The target is a glutamine amidotransferase type-2 domain-containing protein from Archaea.

Target sequence: MCGIIGVFNRKNHKELVEKGLEIIKYRGLDGKKVYSNINYSIGHLLHSIVGFVEQPIKNRFVANCEIYNWEELNRKYNLKAKNDAELLFYFVDKGLDLDELDGSYAFALIKDDKVILARDILGIKPLWYTNKDGFMFASEKKVFKEMIELNPRKIVV

Starting binder: DDDWEVLYIMLIVDFNGPSKDPNGDDPYYKMTIYIRERNKKTGKRKVTRIIIIGGRVSVSTTIWDN

Modelled complex:
């Protein structure tokens, strides 16, 4: 299992991401990587004994995923991905139909001054968000205050 | 209707969305939630769109054939 965190439009966004990664570091002890710019920070925790997963991808995508049909989609759309996480990035970044994915995922993509979060129905990979003070997301509720689960079965008015 | 199964949920946060809704009082980002579903019996698809700006919520639903 991996961990993802992001903080947007807060002066201390890098500090918040680094503190948040420490809170959930048990989700990935095999690596930690943070990207920061003036507007946001995003971070990824790796849990892998084997295999290559470098994230954030292109400084704007983090995911916790297992995409079982990634090689088929890679060929179909000529995406030239090296693994399932990179496939997911190209797939989502190109706006391809998420219905074609066979797998589990929780991801964040930054594109065109927007943040896109998504989860599949199985909901195995957790994702929480809040916009009470800037915008923030995390794999676990405890990372920030007043987090809301991105959960289709719990969306209320 | 138990015949609809969710495929995924997506949240889009637009940092350039409107921030001066007088009823909302706070400058909030525009947030849009998409819920994509498929009917187990008919194969029809449904998307529910929930737009959140400040304290206001609007909901719309679209259903189509594959």
């Amino acid at each position: 299992m991996c961990g993802i965190i992001g903080v947007f439009n807060r002066k201390n966004h890098k500090e918040l991401v680094e503190k948040g990664l420490e809170i959930i570091k048990y989700r990935g002890l095999d690596g930690k990587k943070v990207y920061s710019n003036i507007n946001y920070s995003i971070g990824h925790l790796l849990h892998s004994i084997v295999g290559f997963v470098e994230q954030p991808i292109k400084n704007r995508f983090v995911a916790n995923c297992e995409i079982y049909n990634w090689e088929e989609l890679n060929r179909k759309y000529n995406l030239k991905a090296k693994n399932d996480a990179e496939l997911l990035f190209y797939f989502v970044d190109k706006g391809l139909d998420l219905d074609e994915l066979d797998g589990s995922y929780a991801f964040a993509l930054i594109k065109d001054d927007k943040v896109i979060l998504a989860r599949d129905i199985l909901g195995i990979k957790p994702l929480w968000y809040t916009n009470k003070d800037g915008f923030m997301f995390a794999s676990e509720k405890k990372v920030f205050k007043e987090m809301i689960e991105l959960n289709p079965r719990k969306i209320v008015v | 209707d138990d015949d609809w199964e969710v495929l995924y949920i997506m949240l889009i946060v637009d940092f350039n969305g409107p921030s001066k809704d007088p009823n909302g009082d706070d400058p909030y980002y525009k947030m849009t939630i998409y819920i994509r579903e498929r009917n187990k019996k008919t194969g029809k698809r449904k998307v529910t769109r929930i737009i959140i700006i400040g304290g206001r919520v609007s909901v719309s639903t679209t259903i189509w054939d594959n």

All structures and binding effects here are computational predictions, with no experimental measurements behind them.

I9R+I12L ranks worse than the starting design. Both positions lie in the binder's first strand, which pairs with a target strand. I9 packs against target R119, L150, N151, P152 and I155, while arginine gives up the first three and hydrogen bonds to the backbone of target P152 through K154. L12 keeps its predecessor's partners, target K114 and I116. The new hydrogen bonds may not repay the lost hydrophobic packing.

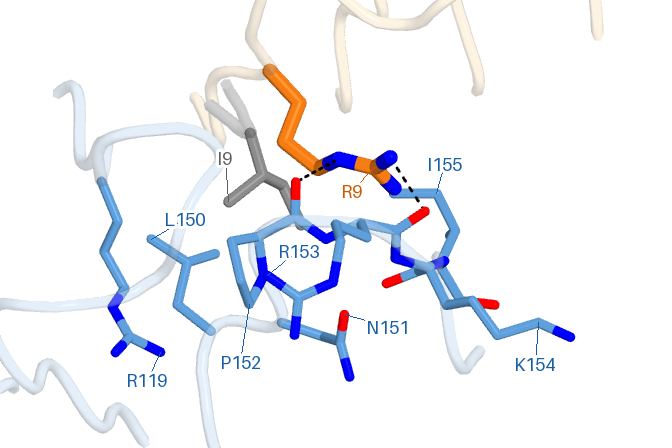
Binder I9R near target L150, P152 and I155, with the old side chain gray, the new one orange and target residues blue. The close-ups each come from a single predicted structure, whose polar contacts are dashed; a bond that most other predictions lack is treated as absent in the text.

I9N+I12K+R45H ranks far worse. The variant cannot be placed reliably on the target, so its contacts are unknown. It makes two hydrophobic strand residues polar and removes the third-strand arginine that forms salt bridges with target D97 and D99, and any of these could matter.

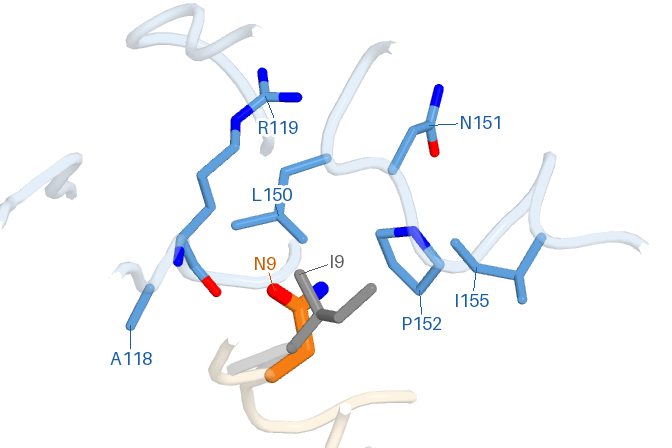
Binder I9N, overlaid on the starting pose, near target R119, L150 and P152.

M10I+F15L leaves the ranking about the same. Binder M10 reaches target L98, I116 and A118, whereas isoleucine reaches only L98. In the following loop, L15 retains the phenylalanine's contacts with target F8 and V115 but loses N9 and F135. The smaller hydrophobes seem tolerated, though the start remains the running best.

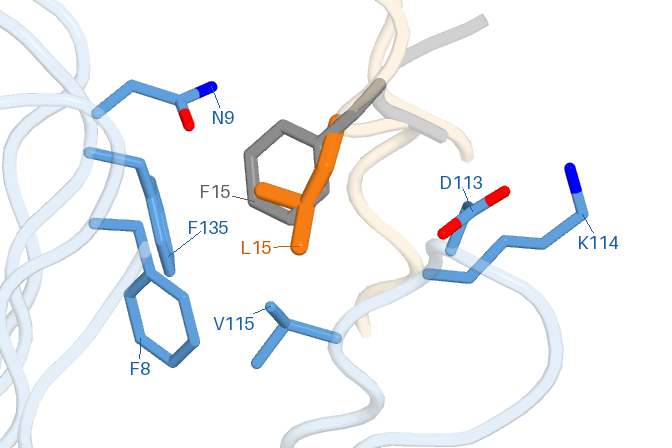
Binder F15L beside target F8, V115 and F135.

F15L+Y28S ranks better and becomes the running best. Leucine again sits against target F8 and V115. Binder loop residue Y28 has no lasting contact, while serine grazes target N131, and its neighbor Y29 gains a backbone hydrogen bond there. Removing the ring may let the loop settle closer, although neither mutation is tested alone.

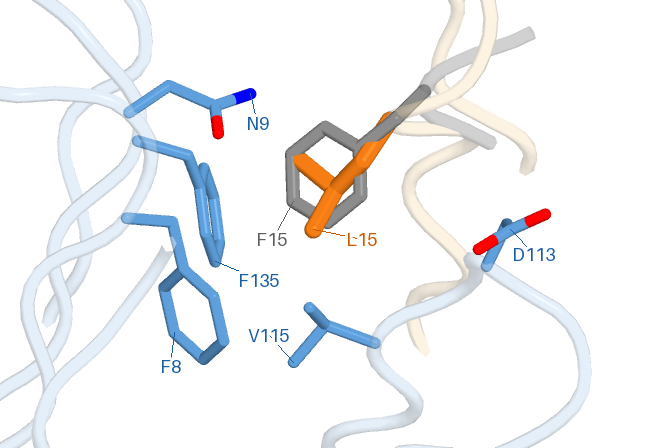
Binder F15L with target F8, N9, D113 and V115.

Adding M10I+D65P makes no real difference to the ranking, so neither is kept. Binder position 10 trades target I116 and A118 for L98, and the first strand loses backbone hydrogen bonds to target R119 and I121. New contacts from binder Y8 to target D97 and D99 may compensate. Loop position 65 stays off the interface.

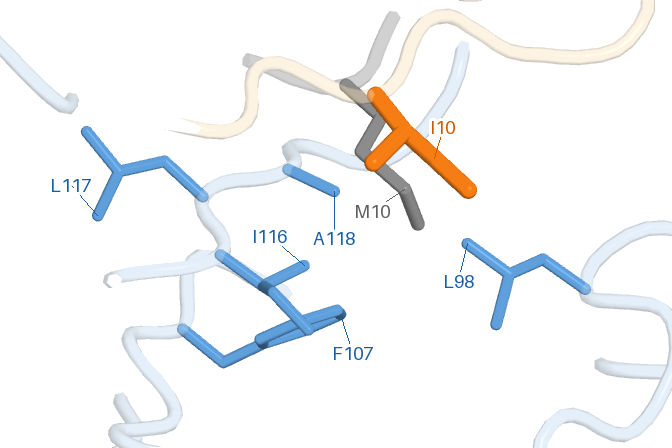
Binder M10I near target L98, I116 and A118.

V6P+Y8F+M10I ranks better, and all three first-strand mutations are carried forward. Where V6 touches only target I121, proline also reaches P152 and R153. Binder F8 keeps target L98 and adds D99, while I10 again shifts onto L98. Since M10I has appeared in variants that changed little, proline's packing and rigidity or the removal of the tyrosine hydroxyl may be helping, but their effects cannot be separated.

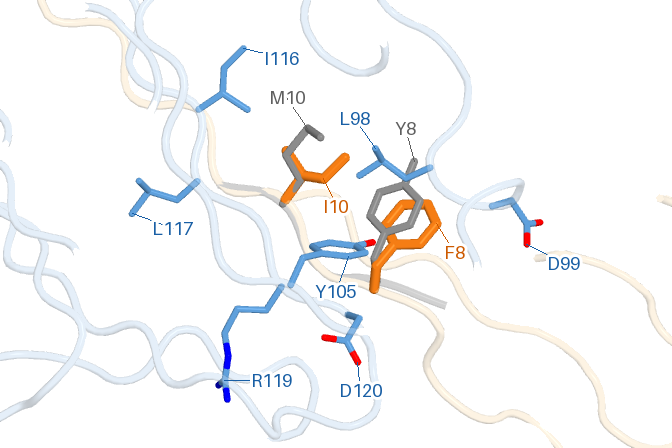
Binder Y8F+M10I beside target L98, D99 and I116.

With I10V+L15R, the design ranks far worse than the new running best. Valine contacts target A118 instead of L98. Arginine preserves the backbone hydrogen bond to target D113 but loses leucine's contact with target F8. A charged group is probably a poor match for that hydrophobic patch, though the smaller valine could contribute.

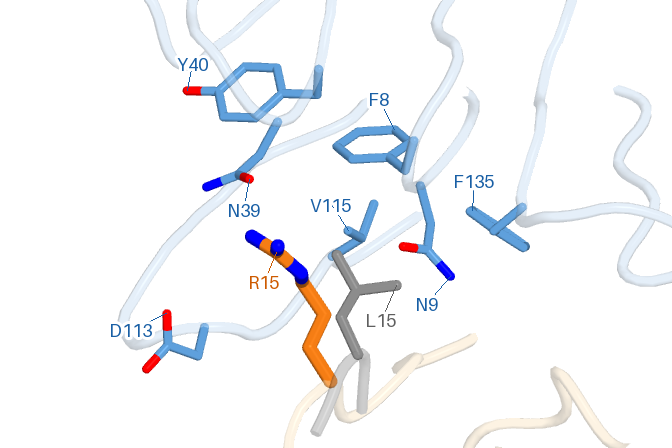
Binder L15R near target F8, D113 and V115.

D3N+P27E ranks about level with the running best and is dropped. Neither binder loop position holds a steady target contact before or after, which plausibly explains why changing their charge matters little.

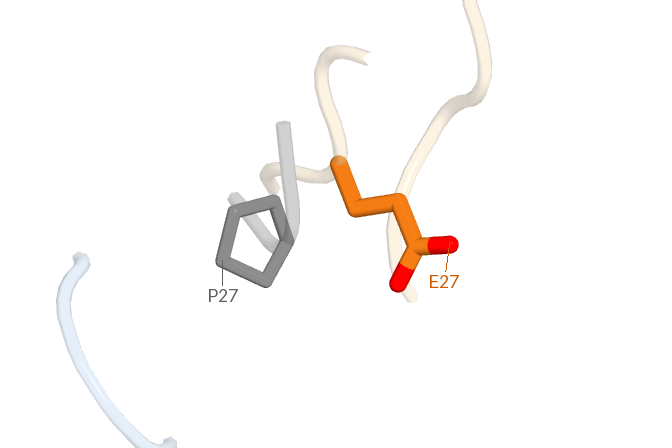
Binder P27E, with no target residue close enough to draw.

The ranking hardly moves with Y29N+R45K+I53A, which is also set aside. In the binder loop, asparagine loses tyrosine's packing, including against target G134 and F135, but still hydrogen bonds to target N9 and N131. In the third strand, K45 maintains the salt bridge to target D99, and position 53 remains out of contact. Preserving the polar links may be enough here.

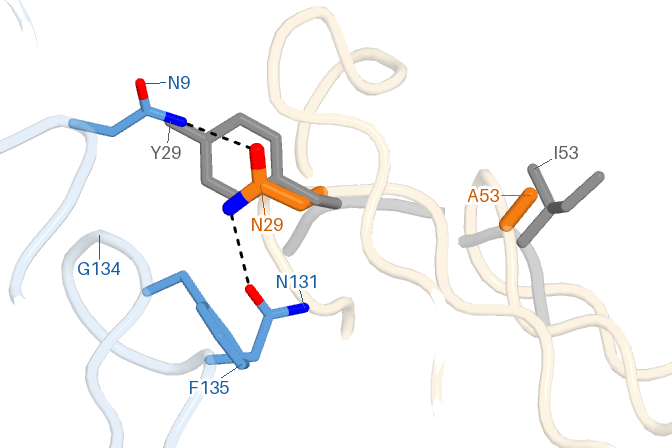
Binder Y29N+I53A, with target N9, N131, G134 and F135.

D26K+P27E ranks about the same, leaving the running best in place. Neither original loop residue engages the target steadily, and afterward only E27 brushes target N131. These charges probably face mostly solvent.

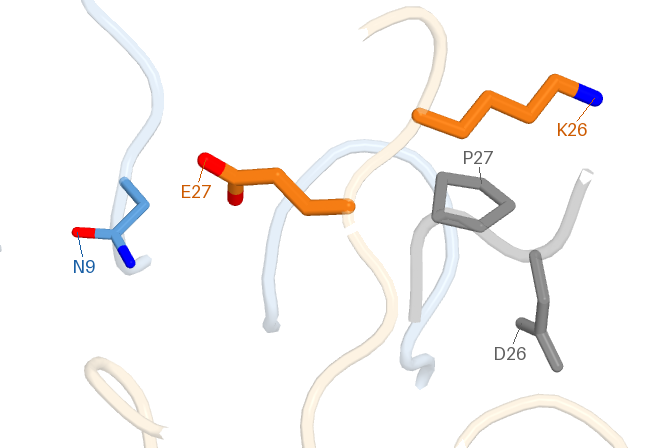
Binder D26K+P27E, with target N9.

I9T+L11E+L15F ranks far worse, and no dependable bound arrangement emerges. In the running best, I9 packs against target L150 and P152, and L11 against target L117, Y129 and L150. Putting a hydroxyl and a negative charge on this nonpolar surface is probably costly. L15F merely restores the starting residue, so it is a less likely explanation.

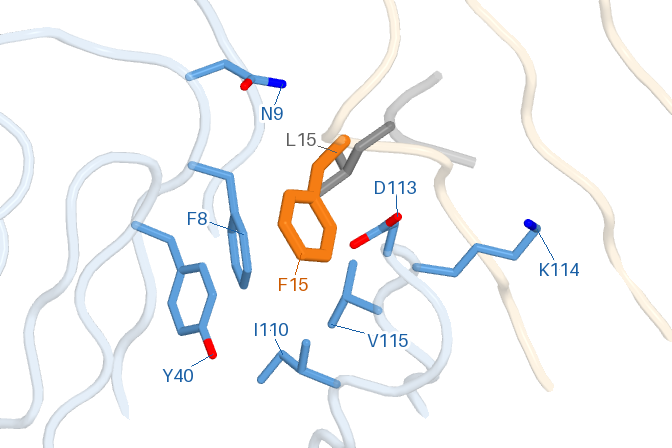
Binder L15F near target F8, D113 and V115.

F8Y+Y29N ranks worse. The restored hydroxyl hydrogen bonds to target D97, but binder R36 loses its salt bridge to that residue, and binder P6 loses target P152 and R153. N29 again keeps hydrogen bonds while shedding the ring's packing. Its earlier tolerance casts suspicion on F8Y or the combination; an added hydrogen bond need not be a net gain.

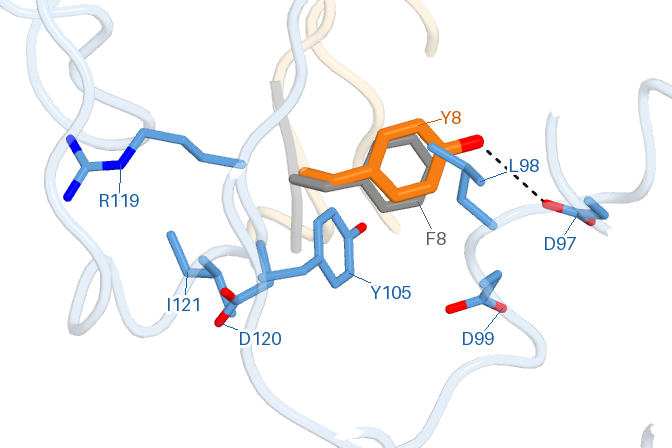
Binder F8Y beside target D97, L98 and D99.

The I9H+S28W variant ranks far worse. Histidine still packs against target L150 and P152 and bonds to the backbone of N151, but isoleucine's strand-pairing hydrogen bond to target R119 disappears. Tryptophan loses serine's contact with target N131. A polar ring may disturb the strand, and the bulky one may fit the loop poorly.

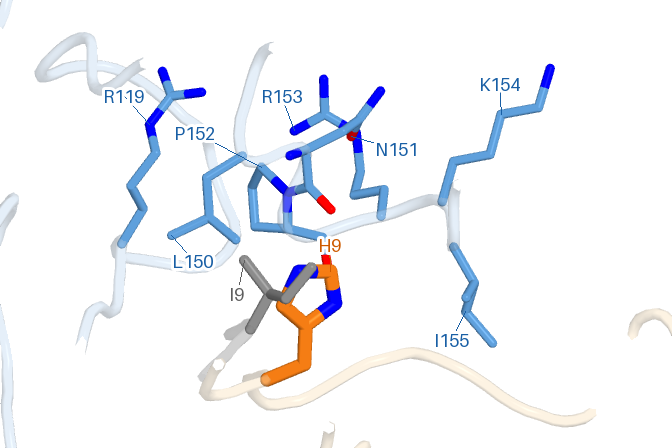
Binder I9H among target R119, L150, N151 and P152.

L7F+L15Y+V57L also ranks far worse. F7 keeps its backbone bond to target I121 and adds contact with D99, while fourth-strand L57 still meets target V157. Y15 reaches beyond leucine's partners to target Y40, I110 and K114, as binder Y29 loses packing against target N9 and G134. Crowding is possible, but the contacts do not clearly explain so large a drop.

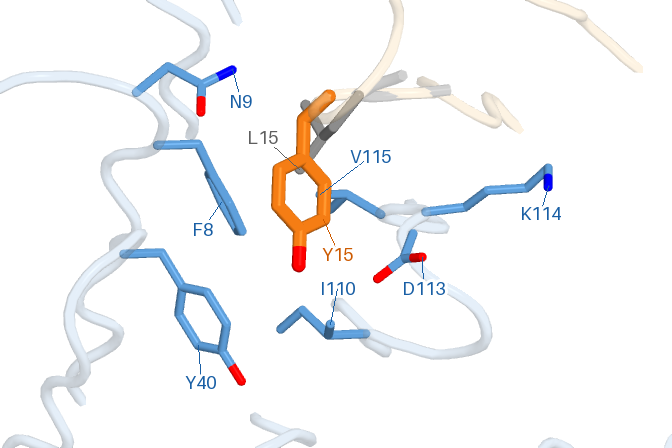
Binder L15Y among target F8, Y40, I110 and V115.

For F8E+Y29I+R45K, the ranking is far worse. Glutamate still touches target L98 but puts a negative charge beside target D99, where repulsion is likely. I29 keeps only target G134, losing tyrosine's hydrogen bonds to N9 and N131. K45 preserves the salt bridge to target D99, making it the least likely cause.

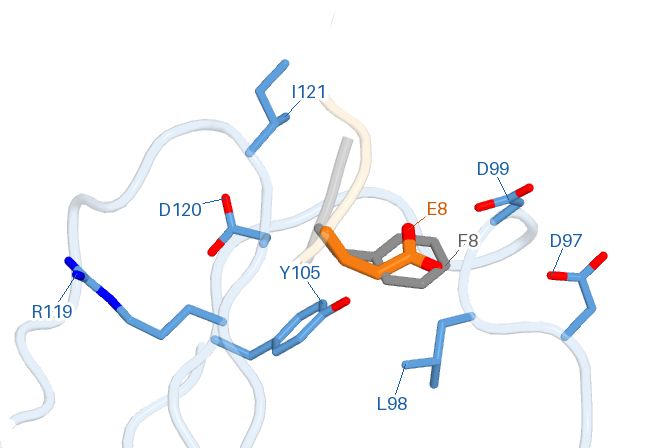
Binder F8E near target D97, L98 and D99.

L7F+L15P+Y29E ranks far worse as well. F7 again adds contact with target D99. P15 still packs against target F8 and V115, but proline has no backbone NH, and the hydrogen bond to target D113 is lost. E29 keeps none of tyrosine's contacts, and binder N16 also releases target D113, suggesting that both loop attachments suffer.

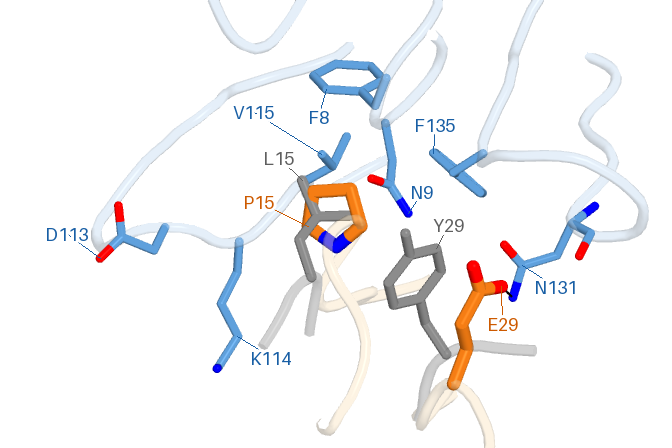
Binder L15P+Y29E, with target F8, N9, D113 and N131.

L7V+I10Y+L11F, all in the first strand, ranks far worse. V7 loses the backbone bond to target I121, Y10 moves from target L98 to I116 and A118, and F11 loses packing against target L117. Binder I9 also loses its backbone bond to target R119, so the larger rings may be prying the paired strands apart.

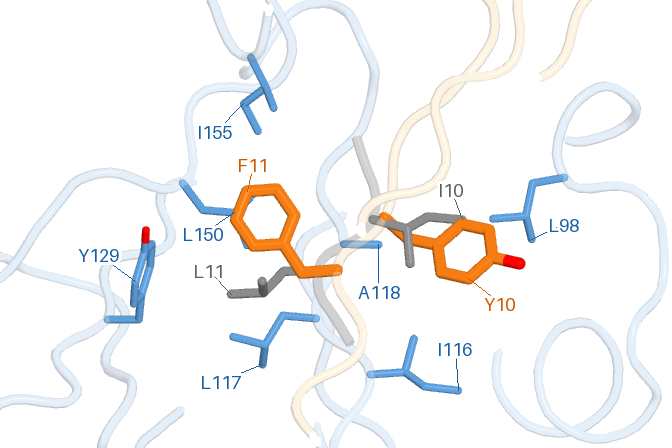
Binder I10Y+L11F beside target L98, I116, L117 and Y129.

With P6N+V57I, the design ranks far worse. Asparagine keeps target I121 but replaces proline's packing against target P152 and R153 with a hydrogen bond to the P152 backbone. I57 only grazes target V157, which valine packs against. Looser packing at both sites is a plausible cause.

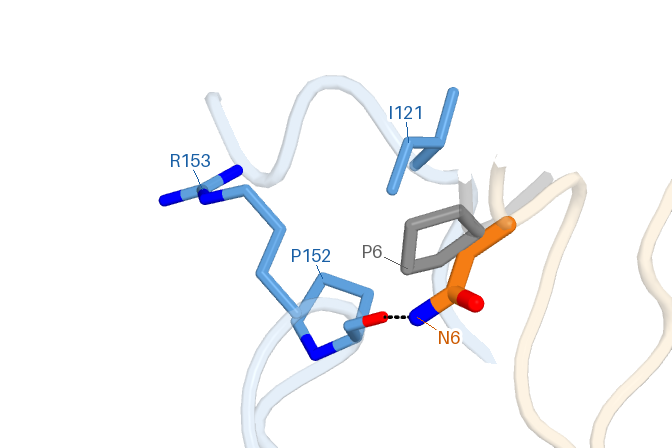
Binder P6N near target I121, P152 and R153.

The overall best carries V6P+Y8F+M10I+F15L+Y28S. It ranks far better than the start, and its interface is predicted with confidence.

Final binder: DDDWEPLFIILIVDLNGPSKDPNGDDPSYKMTIYIRERNKKTGKRKVTRIIIIGGRVSVSTTIWDN

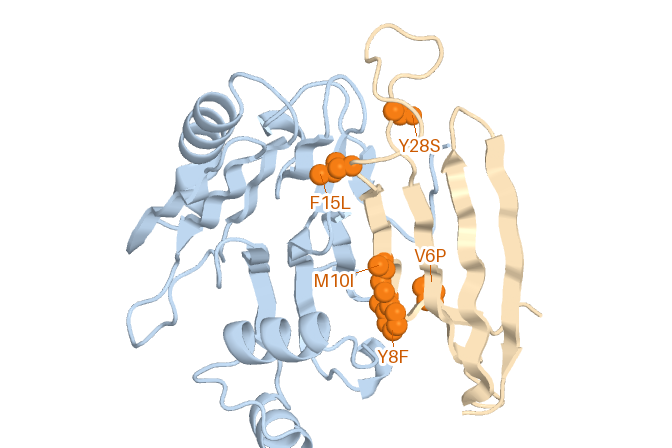
The final complex, with the target pale blue, the binder pale orange and side chains that differ from the start as orange spheres.

Against this target, the predictions favor a binder strand that extends the target's sheet, with backbone hydrogen bonds from binder positions 7, 9, 11, 13 and 15 to target I121, R119, L117, V115 and D113, respectively. Side-chain preferences are inferred from combined mutations, but they point to medium-sized aliphatic residues: I9 and L11 around target L150, and L15 against target F8 and V115. The best combination also places binder P6 near target P152, and binder F8 and I10 on target L98.

Around that strand, the predictions favor a small residue at binder position 28, a neutral hydrogen-bonding one such as tyrosine at 29, and positive charges at 36 and 45 facing target D97 and D99. Aliphatic residues on the other binder strands cover target I155 and V157, while binder positions 3, 26, 27, 53 and 65 appear tolerant. The binder changes to avoid are those seen in worse-ranking variants: polar or charged residues at 9 and 11, acids at 8 or 29, asparagine at 6, large rings at 10 and 11, and arginine, tyrosine or proline at 15.